Substitutions in a nanobody directed at a 2Fe-2S domain protein

The target was the 2Fe-2S iron-sulfur cluster binding domain-containing protein from Sphingomonadales.

Target sequence: MTLVTVRRRDGTTQSLDWTGAGSLMEALRDAGHDVAGTCGGSCSCGTCHVYVDADAVAGLVAASEDERDMLDALADVVAVTPCSRLACQLRCDGRAALAIEIAPQP

Starting nanobody, numbered sequentially and not by an antibody scheme: QVQLVESGGGSAQPGGSLRLSCAVSGSNGSIQNMGWFRQAPGKQRELVARIAVIGDRKNYADSVKGRFTISRDNGWNTVYLQSNSLKPEDSAVYYCNVLIWDYDLLAPALYWGQGTQVTVSS

Co-folded model of the target and the binder:
Amino acid sequence: MTLVTVRRRDGTTQSLDWTGAGSLMEALRDAGHDVAGTCGGSCSCGTCHVYVDADAVAGLVAASEDERDMLDALADVVAVTPCSRLACQLRCDGRAALAIEIAPQP
Amino acid sequence: QVQLVESGGGSAQPGGSLRLSCAVSGSNGSIQNMGWFRQAPGKQRELVARIAVIGDRKNYADSVKGRFTISRDNGWNTVYLQSNSLKPEDSAVYYCNVLIWDYDLLAPALYWGQGTQVTVSS
């Protein structure tokens, strides 16, 4: 179970309890955040792009080849940083807390 | 539906040239960038070259700089890869992809072609 602090696109901050029954994308969408997930989490679209807090990013599961390819392509239309992840690729890993920011709509 | 069709693959001698083409059709959206990737047996897929619509900006893998040139038609319907001074290590399946802001999905989406084989003999 992880407490996720979410910075929304409008600059407001909300928290959610992430209990691990799915990806971070599903948790964000179910809590009403602006993460559409229109491709069903397959890494083929960028609707679940988030920035993970810099202190946490190194401890996350490594991005797959497909995730890296999508993020690399997105870099032409939105800011992509070393902290960029696709939320559909992240599973609850037992950490106590995680801070994220929802990336701009491209 | 979006379709990407690669062509221009085949066999070449070391030092030879091939021109790959990738035609994009069926999109309901705005193309953002196009790219060429390659994958040899037992290796990870790697970027070869990418061209972005904004700024007409081109990027190349270090292994192909000076030998390969990415280009596109004026309408952004076709992307090309002019592959000169070919080496045996360039042998791979070459894939094109395209990032599209898809008006039906209201999202950026990445589409891939089926691939075309390039074989450079020793």

All structures and effects on binding described here were computed, and would have to be confirmed by experiment.

1. L110R, in CDR3, was predicted to weaken binding greatly relative to the starting design, which served as the baseline. The binder's Leu110 had formed a main-chain hydrogen bond with target Ser44 while its side chain rested against the helical residues Asp69, Met70 and Ala73. With arginine, no reliable binding pose emerged. Although Asp69 offered an opposite charge, the surface around Met70 and Ala73 probably suited a compact nonpolar group better.

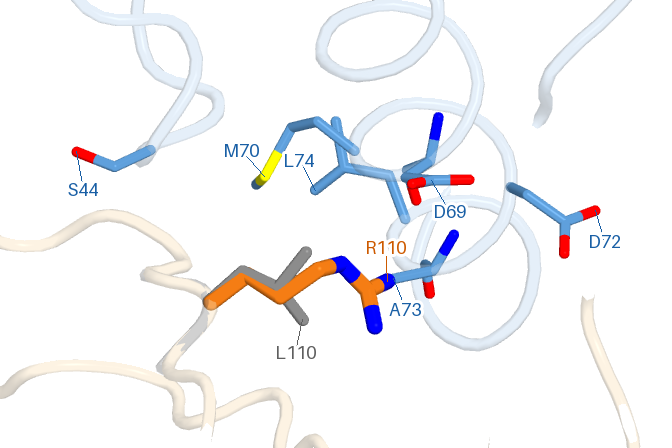
L110R overlaid on the baseline pose, with the old side chain in gray, the new one in orange and target residues, including Ser44, Asp69, Met70 and Ala73, in blue. The close-ups each come from a single predicted structure, whose polar contacts are dashed; the text counts only contacts that most of the models share.

2. The CDR3 substitutions L99F and P108R were together predicted to be severely damaging. In the baseline, Leu99 touched target Ala73, and Pro108 lay against target Leu74 and Pro106 with a backbone hydrogen bond to Gly46. The variant could not be placed with confidence. Crowding by the ring or a charge among nonpolar neighbours could have been responsible, but the two effects were not separable.

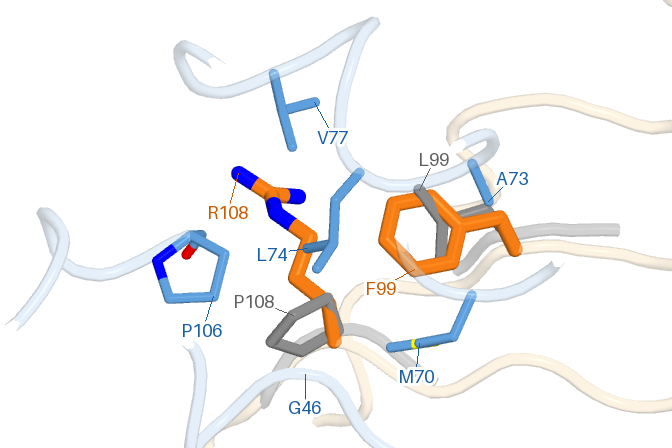
L99F and P108R with target Gly46, Met70, Ala73, Leu74, Val77 and Pro106.

3. Combining I31V in CDR1 with P108F was predicted to strengthen binding, and this variant became the baseline. Phe108 kept proline's contacts with target Gly46, Leu74 and Pro106 and also reached Val77, while the binder's Leu99 gained contact with target Met70. Position 31 made no consistent contact before or after. Fuller coverage of a hydrophobic patch by the phenyl ring was a plausible explanation, although neither substitution was tested alone.

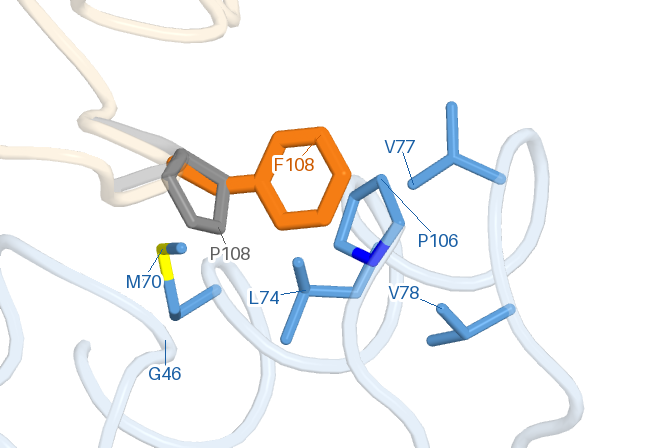
P108F among target residues including Gly46, Leu74, Val77 and Pro106.

4. A large loss of binding was predicted for R50A in CDR2. The binder's Arg50 had only grazed target Asp72, Ala73 and Asp76, yet shortening it left the complex without a dependable arrangement. Such light contacts did not explain the size of the effect. Arginine may have complemented the acidic helix at a distance, or supported the nanobody's own structure.

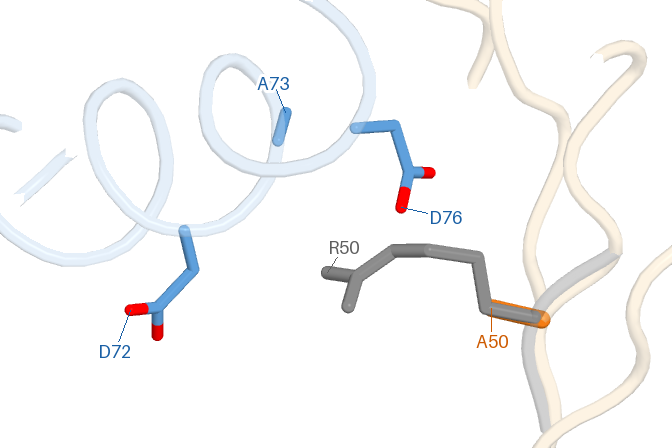
R50A superimposed on the baseline pose beside target Asp72, Ala73 and Asp76.

5. L99R was predicted to be highly damaging. Leu99 of the binder had sat against Met70, Ala73 and Leu74, a nonpolar face of the target helix, and the arginine variant had no well-defined position on the target. Burying a guanidinium group there probably cost it its hydration without supplying a suitable partner, despite the aspartates elsewhere along the helix.

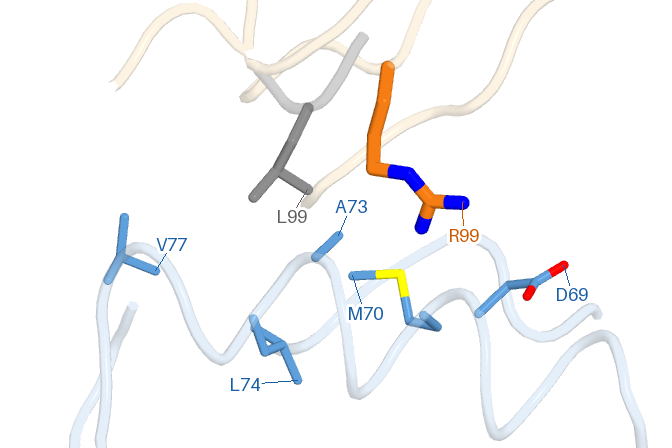
L99R with target Asp69, Met70, Ala73, Leu74 and Val77.

6. Introduced together, L99D and F108L were predicted to weaken binding sharply. The two original side chains had between them covered target Met70, Ala73, Leu74, Val77 and Pro106, and no credible complex was obtained after their replacement. Aspartate would be poorly solvated against this surface, and leucine offered less area than phenylalanine, but the share of each in the loss was unknown.

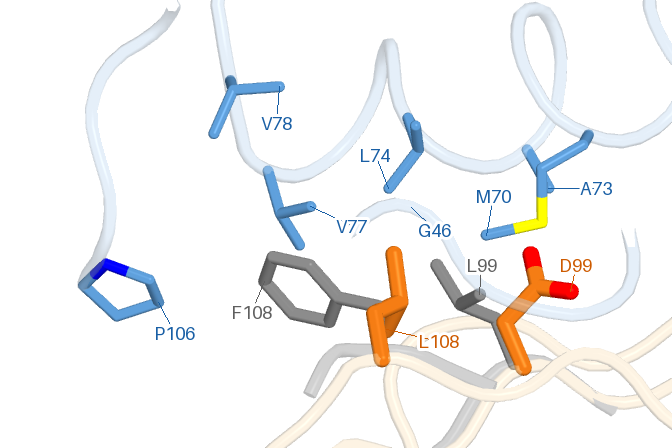
L99D and F108L laid onto the baseline pose, with target residues including Met70, Ala73, Leu74, Val77 and Pro106.

7. R50Y was predicted to be strongly damaging. The binder's arginine had lain at the fringe of target Asp72, Ala73 and Asp76, and with tyrosine the binding mode became uncertain. Because a large neutral residue failed as alanine had, bulk alone seemed insufficient. The positive charge or particular shape of arginine was the likelier requirement.

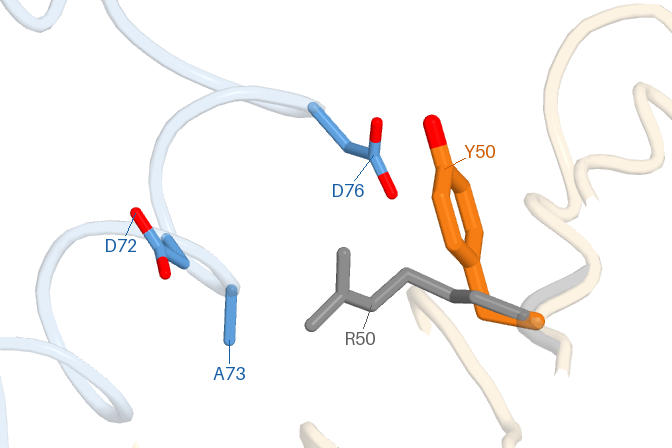
R50Y in the baseline pose, next to target Asp72, Ala73 and Asp76.

8. The variant carrying N33D in CDR1 and F108W was predicted to bind far more weakly. The binder's Asn33 had hydrogen-bonded to target Asp76 and the backbone of Ala73, while Phe108 occupied the patch formed by target Leu74, Val77 and Pro106. The new contacts could not be assigned reliably. Repulsion between aspartates and an oversized indole ring were both possible causes, which this pairing could not distinguish.

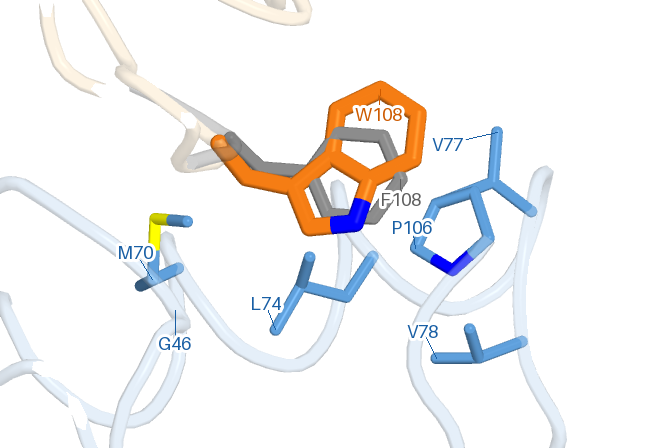
F108W overlaid on the baseline pose, with target residues including Gly46, Leu74, Val77 and Pro106.

9. W101L, in CDR3, was predicted to be advantageous and was carried into the baseline. Leucine met target Pro106, as tryptophan had. Elsewhere, the binder's Leu105 came into contact with target Thr38, whereas its Ala52 and Leu99 lost contact with target Asp76 and Met70, respectively. The smaller side chain appeared sufficient for Pro106 and may have let the loop settle more favorably, although this mixture of gains and losses did not establish a cause.

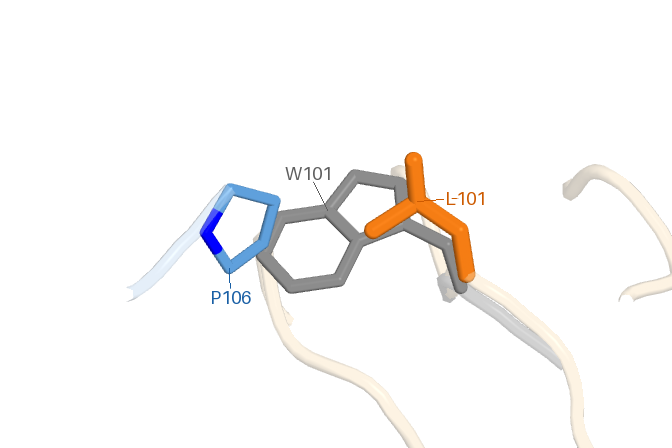
W101L beside target Pro106.

10. L101I was predicted to be tolerated, with essentially no change in binding, so the baseline kept leucine. Isoleucine preserved the contact with target Pro106. The binder's Ala52 returned to target Asp76 and its Phe108 reached target Val78, but these additions brought no evident benefit. Position 101 seemed indifferent to the branching of a medium-sized aliphatic side chain.

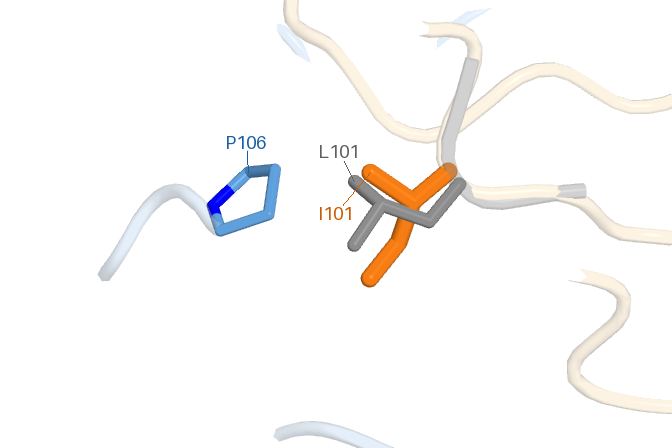
L101I and the neighbouring target residue Pro106.

11. The CDR3 substitution A109M was predicted to strengthen binding and joined the baseline. Alanine had scarcely reached target Ser44 and Cys45, whereas methionine packed against Thr38 and Cys45. The binder's Leu99 also gained contact with target Val77. The longer, flexible thioether side chain probably filled space beside the target's loop that a methyl group had left open.

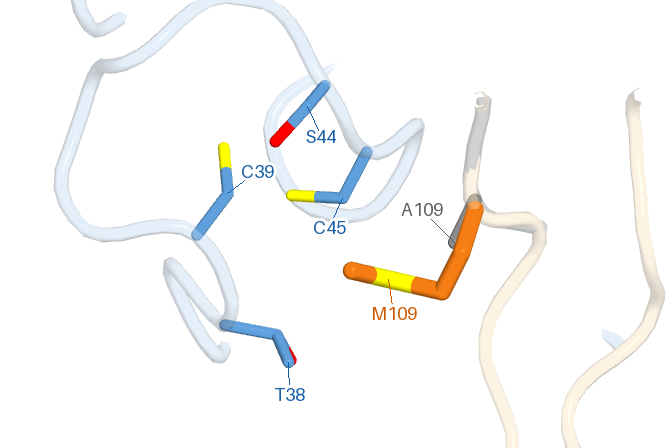
A109M with target Thr38, Cys39, Ser44 and Cys45.

12. Predicted binding fell steeply with F108D. The binder's phenyl ring had contacted target Leu74, Val77 and Pro106, and the aspartate variant adopted no convincing pose. The backbone hydrogen bond to target Gly46 was in principle available to either residue, so the loss more likely arose from exchanging a broad hydrophobic surface for a small charged one.

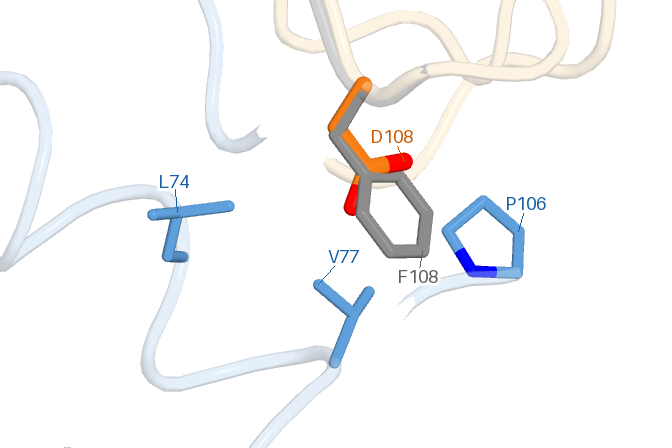
F108D superimposed on the baseline pose, with target Leu74, Val77 and Pro106.

13. R50Y, repeated on the updated baseline, was again predicted to be severely damaging. Here the binder's Arg50 had made glancing contact with target Asp69 as well as Asp72, Ala73 and Asp76, and tyrosine once more left the complex poorly defined. The intervening CDR3 changes had not made arginine dispensable, consistent with a separate role near the acidic residues.

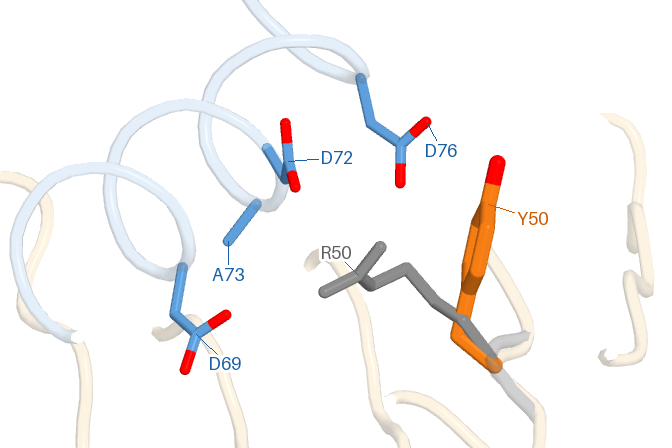
R50Y laid onto the baseline pose near target Asp69, Asp72, Ala73 and Asp76.

14. F108Y was predicted to be tolerated but offered no clear gain, and phenylalanine was retained. Tyrosine kept the backbone bond to target Gly46 and the packing with Leu74, Val77 and Pro106, although the binder's Leu99 lost its contact with Val77. The shared aromatic ring appeared to be what mattered, as the hydroxyl added no new interaction.

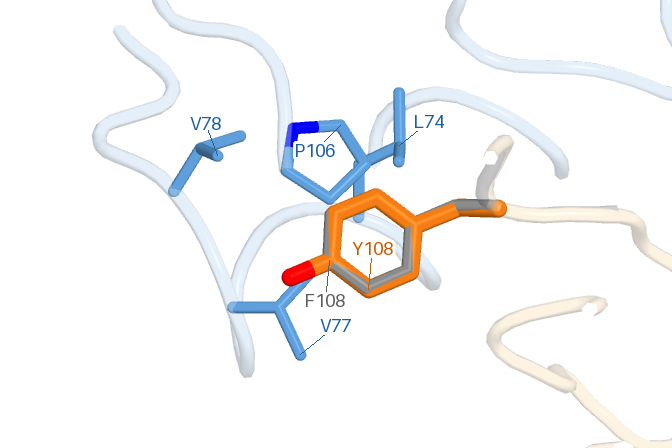
F108Y with target Leu74, Val77, Val78 and Pro106.

15. On its own, N33D was predicted to weaken binding drastically. The binder's Asn33 had formed hydrogen bonds with target Asp76 and the Ala73 backbone, and no trustworthy pose remained without it. Aspartate has nearly the same shape but lacks the amide donor, and it would probably repel Asp76. This substitution could therefore have accounted for the loss in variant 8, leaving the effect of F108W unresolved.

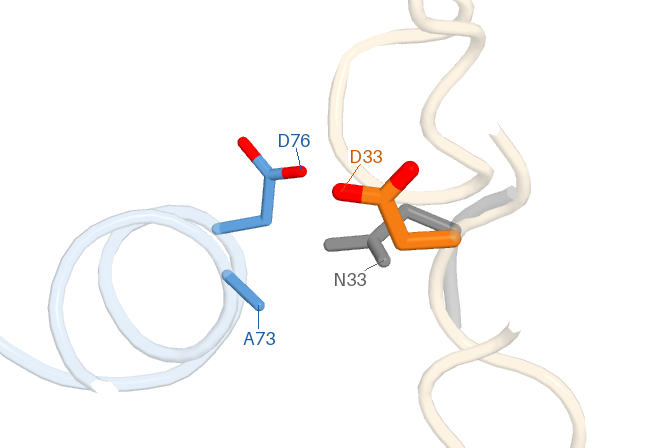
N33D in the baseline pose beside target Ala73 and Asp76.

16. N33W paired with L101P was predicted to be very damaging. In the baseline, Asn33 bonded to target Ala73 and Asp76 and Leu101 touched target Pro106, but the variant's interface could not be modelled with confidence. Tryptophan was unlikely to reproduce the small amide's geometry, and proline may have distorted CDR3. Either or both could have caused the loss.

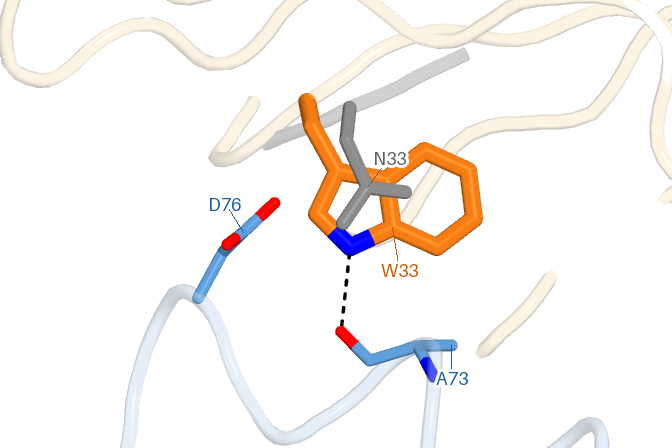
N33W with target Ala73 and Asp76.

17. For L99K, much weaker binding was predicted. The binder's Leu99 had rested on target Ala73 and Val77, and lysine yielded no reliable placement. Together with the arginine result, this suggested that the position needed a nonpolar side chain and could not usefully deliver a positive charge to the nearby aspartates.

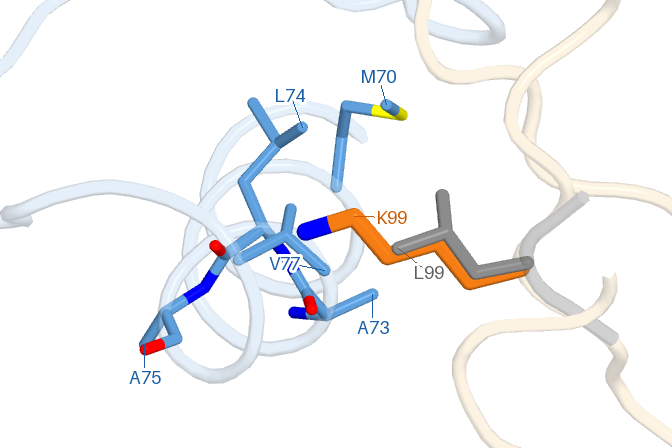
L99K overlaid on the baseline pose, with target residues including Met70, Ala73, Leu74 and Val77.

The best design was variant 11, which carried I31V, W101L, P108F and A109M. It was predicted to bind far better than the starting nanobody, and its interface was modelled with confidence.

Final sequence: QVQLVESGGGSAQPGGSLRLSCAVSGSNGSVQNMGWFRQAPGKQRELVARIAVIGDRKNYADSVKGRFTISRDNGWNTVYLQSNSLKPEDSAVYYCNVLILDYDLLAFMLYWGQGTQVTVSS

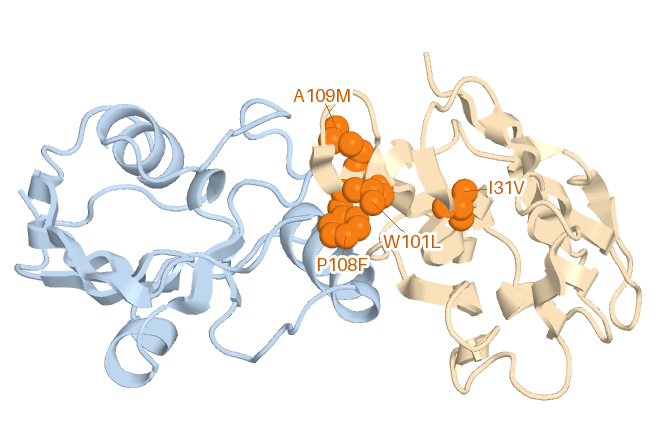
The final complex, with the target in pale blue, the binder in pale orange and the side chains that differ from the start as orange spheres.

Overall, the predictions favored a binder that presented a hydrophobic CDR3 to the target's helix and adjoining loops. Leu99 covered target Ala73 and Val77, Leu110 covered Met70 and Ala73, and phenylalanine or tyrosine at 108 spanned Leu74, Val77 and Pro106. Backbone hydrogen bonds tied binder positions 108 and 110 to target Gly46 and Ser44. Leucine or isoleucine suited position 101 beside target Pro106, and methionine was preferred to alanine at 109, where it reached target Thr38 and Cys45.

Around this core, the predictions favored hydrogen-bond donors and positive charge facing the target's acidic residues. The binder's Asn33 was important, as was Arg50 despite its slight contacts. Its Arg45 formed salt bridges with target Asp66 and Asp69, and its Arg57 with Asp76, although neither was varied. The changes to avoid were a positive charge at binder position 99 or 110, an aspartate at 33 or 108, and the loss of arginine at 50.